The target is a putative pterin-4-alpha-carbinolamine dehydratase from Actinomycetota.

Target sequence: MAELLTEDQIDDALSHLPGWRRDGATLVRSAELASFVQAIQVVNRVAEIAENDDHHPDIDIRWRTLVFHLSTHSAGGLTSKDVALAAEIDTVLDALAG

Starting binder sequence: MTRRLMDRILALLAAKLNRARTSGEGLDAIVEVFEKHDALGPSIRFGEDPEATEPSVVVEIDGNNATITFTAASGDFLEIRLRAR

Predicted complex (target, then binder):
Amino acid sequence: MAELLTEDQIDDALSHLPGWRRDGATLVRSAELASFVQAIQVVNRVAEIAENDDHHPDIDIRWRTLVFHLSTHSAGGLTSKDVALAAEIDTVLDALAG
Amino acid sequence: MTRRLMDRILALLAAKLNRARTSGEGLDAIVEVFEKHDALGPSIRFGEDPEATEPSVVVEIDGNNATITFTAASGDFLEIRLRAR
């Protein structure tokens, strides 16, 4: 079972995730893609990662703007799984937005 | 969009989503529909419902607002919100 991160661990993780912010018990990042199709390609790639990791984000899709919300519901807050997923999402965004 | 176009979009989405098994197939259906209607700009939410046990497609209409929710057997869901003018 993944354990909740301490406040110091969250602060340290965020120092290495410059697009992400903490909102209570969640990590939040938004991204604007060049097109609606590209935004959906990002969501599809992230959904594949989430399935493989057995850890899923919540994603709001507004045209070509995505807002990712990460949390571990079973733990009631943020765990290392959330930090790992945030880093994986950054890699997807770098690959598709670059 | 007009009410008639929204009704057509809902019918098309429902038909395609009823054939989908996974969230990836659901996303493909959304792209197919909105690729030809890209000016409409739906609001879409992706998430997981841990209590879901089987695939479903639910359509809810409230005045000029419509929501269609696809849930895969995995618990992944796509909620598409449309508004007519």
């Amino acid at each position: 079972m993944a354990e909740l991160l301490t406040e110091d661990q969250i602060d340290d993780a965020l120092s290495h995730l410059p697009g992400w912010r903490r909102d209570g018990a969640t990590l939040v990042r938004s991204a604007e893609l060049a097109s609606f199709v590209q935004a959906i390609q990002v969501v599809n790639r992230v959904a594949e990662i989430a399935e493989n990791d057995d850890h899923h984000p919540d994603i709001d899709i507004r045209w070509r703007t995505l807002v990712f919300h990460l949390s571990t519901h079973s733990a009631g807050g943020l765990t290392s799984k959330d930090v790992a997923l945030a880093a994986e999402i950054d890699t997807v965004l770098d690959a598709l937005a670059g | 969009m007009t009410r008639r176009l929204m009704d057509r979009i809902l019918a098309l989405l429902a038909a395609k989503l009823n054939r989908a098994r996974t969230s990836g197939e659901g996303l493909d259906a959304i792209v197919e529909v909105f690729e030809k209607h890209d000016a409409l700009g739906p609001s879409i939410r992706f998430g997981e419902d841990p209590e879901a046990t089987e695939p479903s497609v639910v359509v809810e209409i409230d005045g000029n607002n419509a929501t269609i929710t696809f849930t895969a057997a995995s618990g992944d869901f796509l909620e598409i919100r449309l508004r007519a003018r």

Every structure and binding outcome here comes from a prediction, not a measurement.

## F46H

Q: Before F46H goes on an order sheet, does this binder substitution hurt predicted binding?

A: Yes, severely. F46, on the binder's first strand, rests against target V43, A47 and I59 and shares a backbone hydrogen bond with I59. The mutant cannot be placed reliably on the target, perhaps because histidine is too small and polar for this patch.

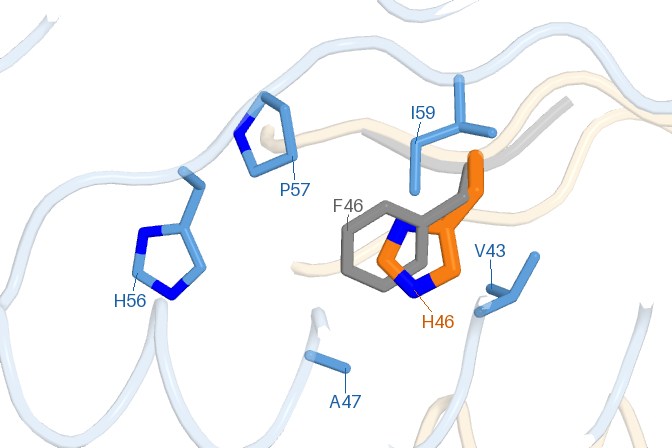
F46H beside target V43, A47, H56, P57 and I59, with the old side chain gray, the new one orange and target residues blue. Dashes in these pictures mark polar contacts in a single prediction; a bond that most other predictions lack is treated as absent in the text.

## E48Y

Q: Would E48Y tighten or loosen the modelled grip?

A: Tighten it. On the same strand, glutamate touches and hydrogen-bonds to target H56. Tyrosine keeps only the packing, and binder D76 also loses its hydrogen bond to H56, so a ring may suit this histidine better than those bonds do. E48Y joins the parent sequence, the best design so far.

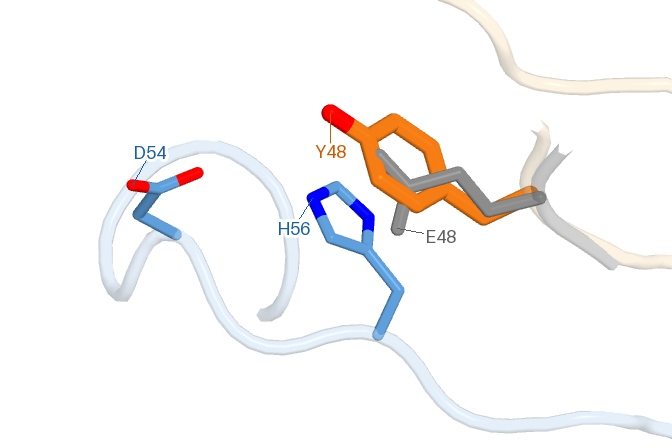
E48Y with target D54 and H56.

## P42E/D76E

Q: What does P42E/D76E do to predicted target engagement?

A: It probably strengthens it. Binder position 42 only grazes target I61, R62 and W63, before and after. On the fourth strand, the longer E76 reaches target E51 and H56, despite sharing the charge of E51, while binder F46 gains target P57. Neither substitution can be credited alone, and both are kept.

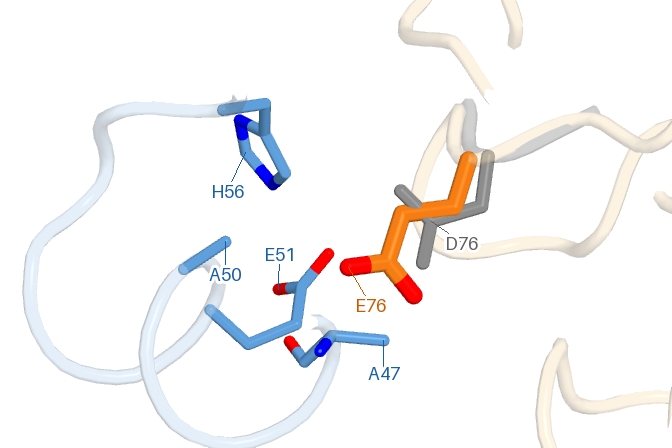
D76E with target A47, A50, E51 and H56.

## I44W

Q: Would I44W help or hurt the computed interaction?

A: Hurt it badly. I44, on the binder's first strand, lies against target F36 and I61 and pairs with the I61 backbone. Tryptophan keeps all this and adds target I40, so the contacts do not explain the loss; its bulk may fit poorly.

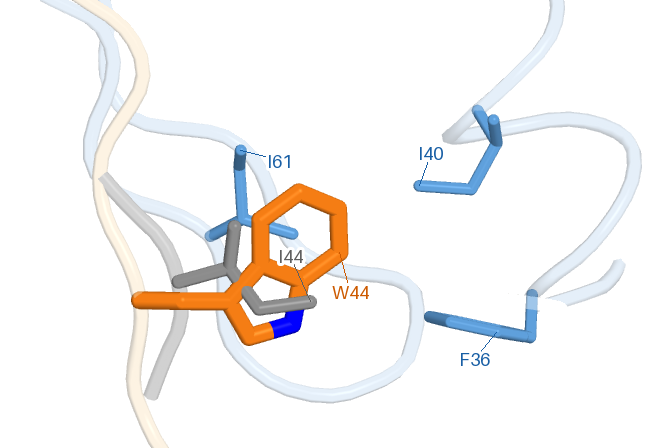
I44W with target F36, I40 and I61.

## F46Y

Q: With F46Y, would you expect a stronger or weaker binder?

A: Stronger, by prediction, and the substitution is kept. Tyrosine preserves the packing against target V43, A47, P57 and I59 and the backbone bond, while binder E76 loses target H56. The large ring evidently still fits, but no new contact explains the gain.

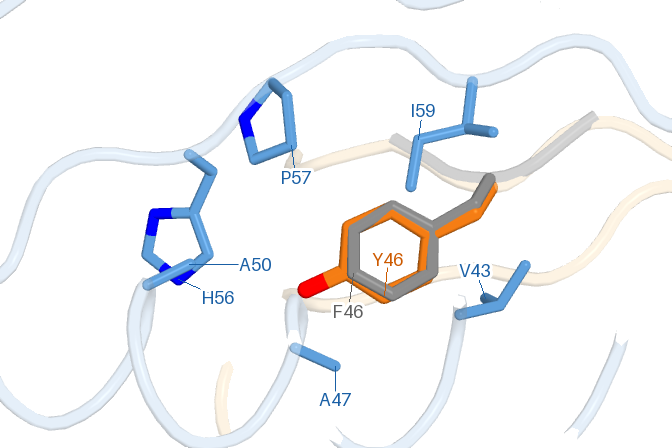
F46Y with target V43, A47, A50, H56, P57 and I59.

## E76F

Q: Which way does predicted affinity move with E76F?

A: Sharply downward. Binder E76 leans on target E51, whereas phenylalanine finds no lasting contact. Removing a like charge sounds attractive, but the lost packing may matter more.

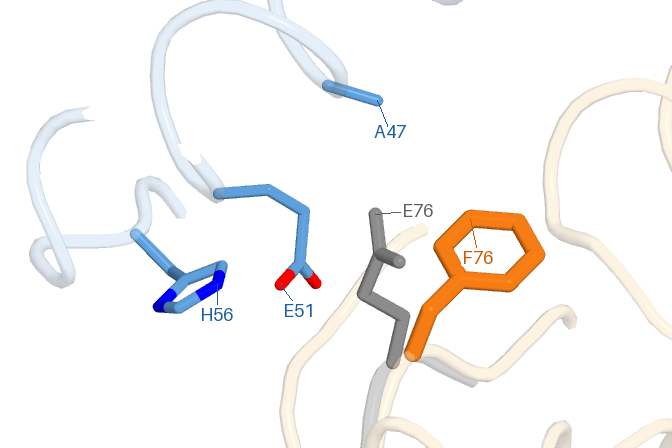
E76F with target A47, E51 and H56.

## E35W

Q: Before anyone orders E35W, does it hurt predicted binding?

A: Yes, greatly. E35, on the binder's second helix, touches target V37. Tryptophan might seem a natural partner for valine, yet the mutant has no dependable bound arrangement, leaving the cause unclear.

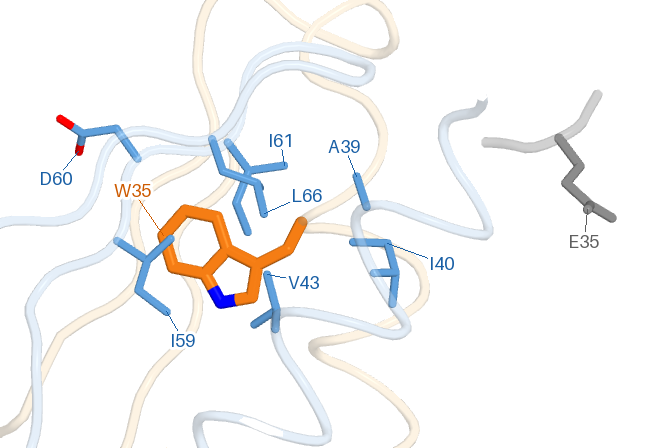
E35W laid onto the earlier design's pose, with target A39, I40, V43, I59, D60, I61 and L66.

## S43E

Q: Would S43E tighten or loosen the predicted grip?

A: Neither, likely. On the first strand, serine's packing against target R62 becomes a salt bridge. Binder V31 and L40 gain target F36, while binder E35 loses target V37. These changes may offset one another, and the parent sequence stands.

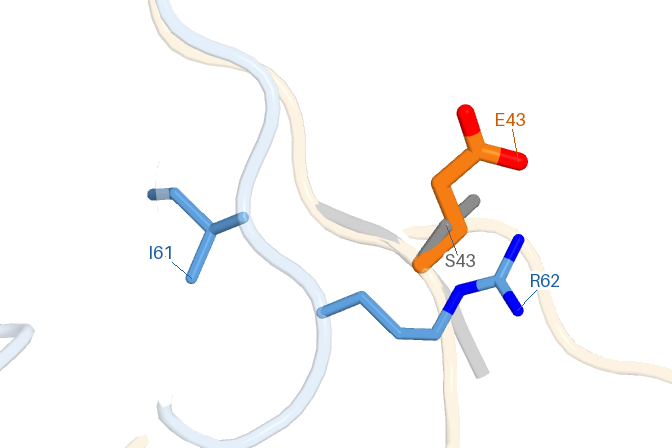
S43E with target I61 and R62.

## E76R

Q: What consequence would you predict for target engagement with E76R?

A: Much weaker engagement is predicted. Arginine replaces the like-charge pairing with a salt bridge to target E51, packs against E51 and A47, and hydrogen-bonds to the A47 backbone. These favorable-looking contacts do not account for the result.

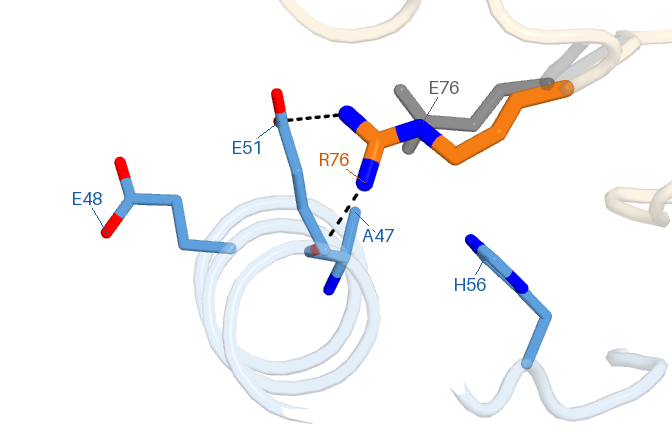
E76R with target A47, E48, E51 and H56.

## Y46N

Q: Would Y46N help or hurt the modelled interaction?

A: Hurt it severely. The ring covering target V43, A47, P57 and I59 is gone, and no trustworthy placement emerges. Like histidine, asparagine is probably too small and polar here.

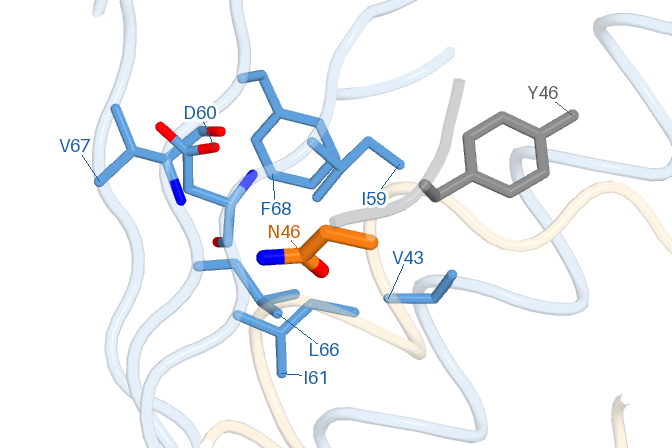
Y46N laid onto the earlier design's pose, with target V43, I59, D60, I61, L66, V67 and F68.

## G41P

Q: Does G41P make a stronger or weaker predicted binder?

A: Stronger. This loop glycine has no stable target contact, whereas proline meets target F36. Binder L40 also gains F36 as binder F34 loses it. Proline adds nonpolar surface and may steady the loop; it enters the parent sequence.

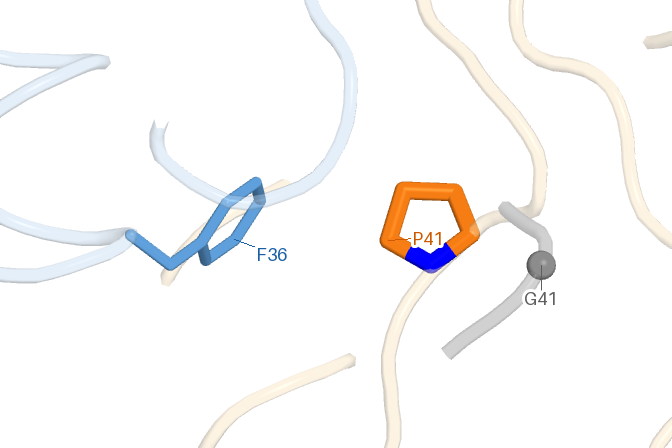
G41P near target F36, with the old binder laid onto the new pose.

## Y46A

Q: Which direction does computed affinity take with Y46A?

A: Far downward. Alanine retains the backbone bond to target I59 but gives up packing on V43, A47, P57 and I59, although binder E76 regains target H56. Backbone pairing apparently cannot make up for the ring.

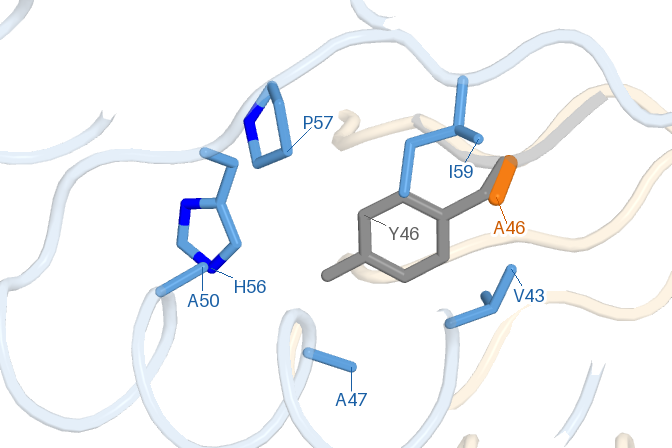
Y46A with target V43, A47, A50, H56, P57 and I59.

## Y48H

Q: Before Y48H goes on an order sheet, does it hurt predicted binding?

A: No, it is essentially neutral. Histidine lies against target H56 as tyrosine does, suggesting that either ring serves here. The parent sequence keeps Y48.

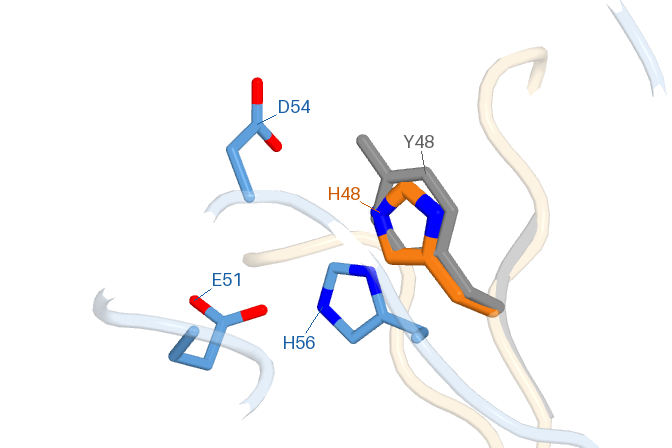
Y48H with target E51, D54 and H56.

## L27E/S74M

Q: Would L27E/S74M tighten or loosen the modelled grip?

A: Loosen it greatly. L27, on the binder's second helix, contacts target I40, V43 and N44; glutamate loses V43 and hydrogen-bonds to the N44 backbone. In a binder loop, M74 packs against target E51, which serine only brushes, and binder E76 loses that packing. Charge beside a nonpolar patch may be costly, but the two effects cannot be separated.

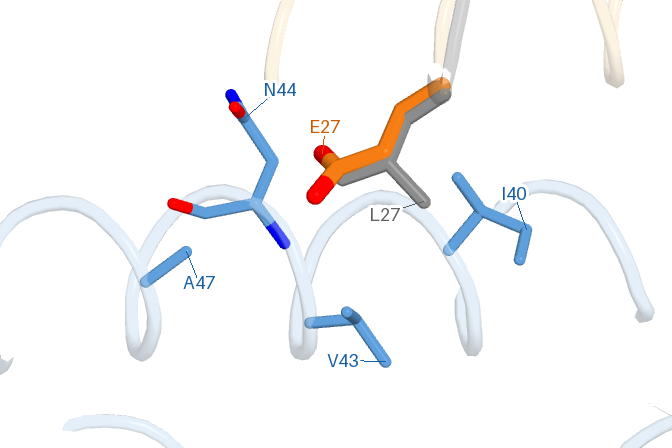
L27E with target I40, V43, N44 and A47.

## L27K

Q: What does L27K do to predicted target engagement?

A: It probably weakens it. Lysine still reaches target I40, V43 and N44, so the likely cost is bringing a charge to a largely hydrophobic surface.

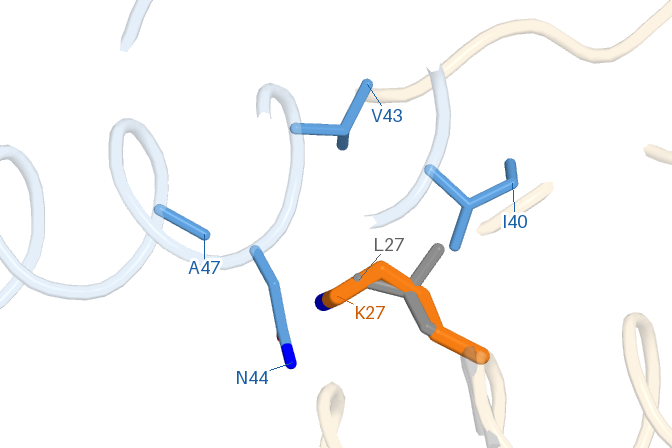
L27K with target I40, V43, N44 and A47.

## R45G

Q: Would R45G help or hurt the computed interaction?

A: Neither, really. R45, on the binder's first strand, only skims target I59 and D60, and glycine skims I59 alone. The side chain seems to contribute little, and the parent sequence is unchanged.

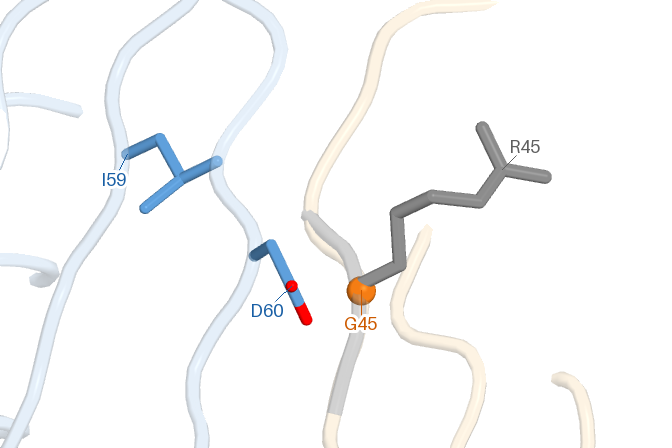
R45G with target I59 and D60.

## R45M

Q: With R45M, would you expect a stronger or weaker binder?

A: Neither; the prediction is comparable to before. Methionine makes fuller contact with target D60 than arginine does, without evident benefit, so R45 stays.

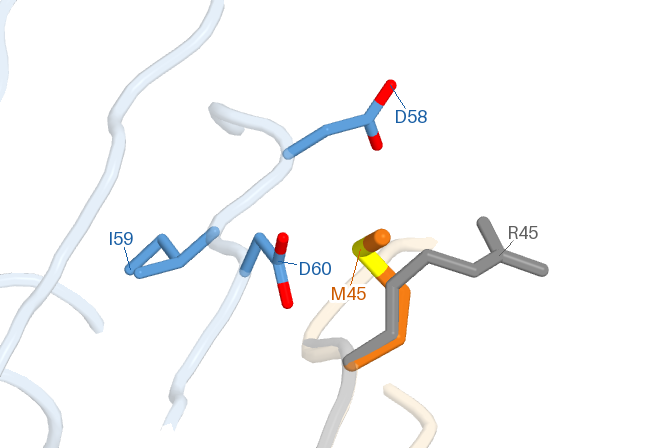
R45M with target D58, I59 and D60.

## What the predictions favor

The best design carries G41P/P42E/F46Y/E48Y/D76E and ranks far above the start, with a confidently predicted interface.

Final sequence: MTRRLMDRILALLAAKLNRARTSGEGLDAIVEVFEKHDALPESIRYGYDPEATEPSVVVEIDGNNATITFTAASGEFLEIRLRAR

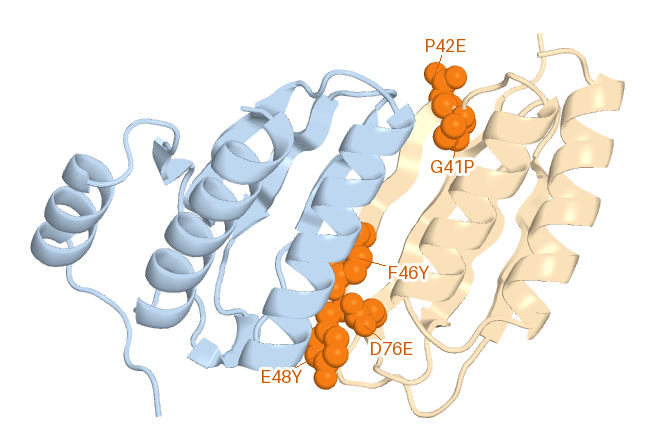
The final complex, with the target pale blue, the binder pale orange and side chains that differ from the start as orange spheres.

The predictions favor a binder strand whose positions 44 and 46 pair with the backbone of target I61 and I59. Position 44 prefers isoleucine to bulky tryptophan. Position 46 needs a large aromatic ring, preferably tyrosine, over target V43, A47, P57 and I59, and position 48 suits tyrosine or histidine against target H56. Binder positions 43 and 45 tolerate the substitutions tried.

On the target helix, the models favor nonpolar cover: binder L27 and V31 around target I40, and binder I30, L40 and P41 around target F36. Binder glutamates at 35 and 76 outperform the replacements tried, even with E76 beside a like charge.

The predictions argue against small or strongly polar residues at binder position 46, charge at 27, tryptophan at 35 or 44, and phenylalanine or arginine at 76. An added contact, even a salt bridge, does not by itself mean better predicted binding.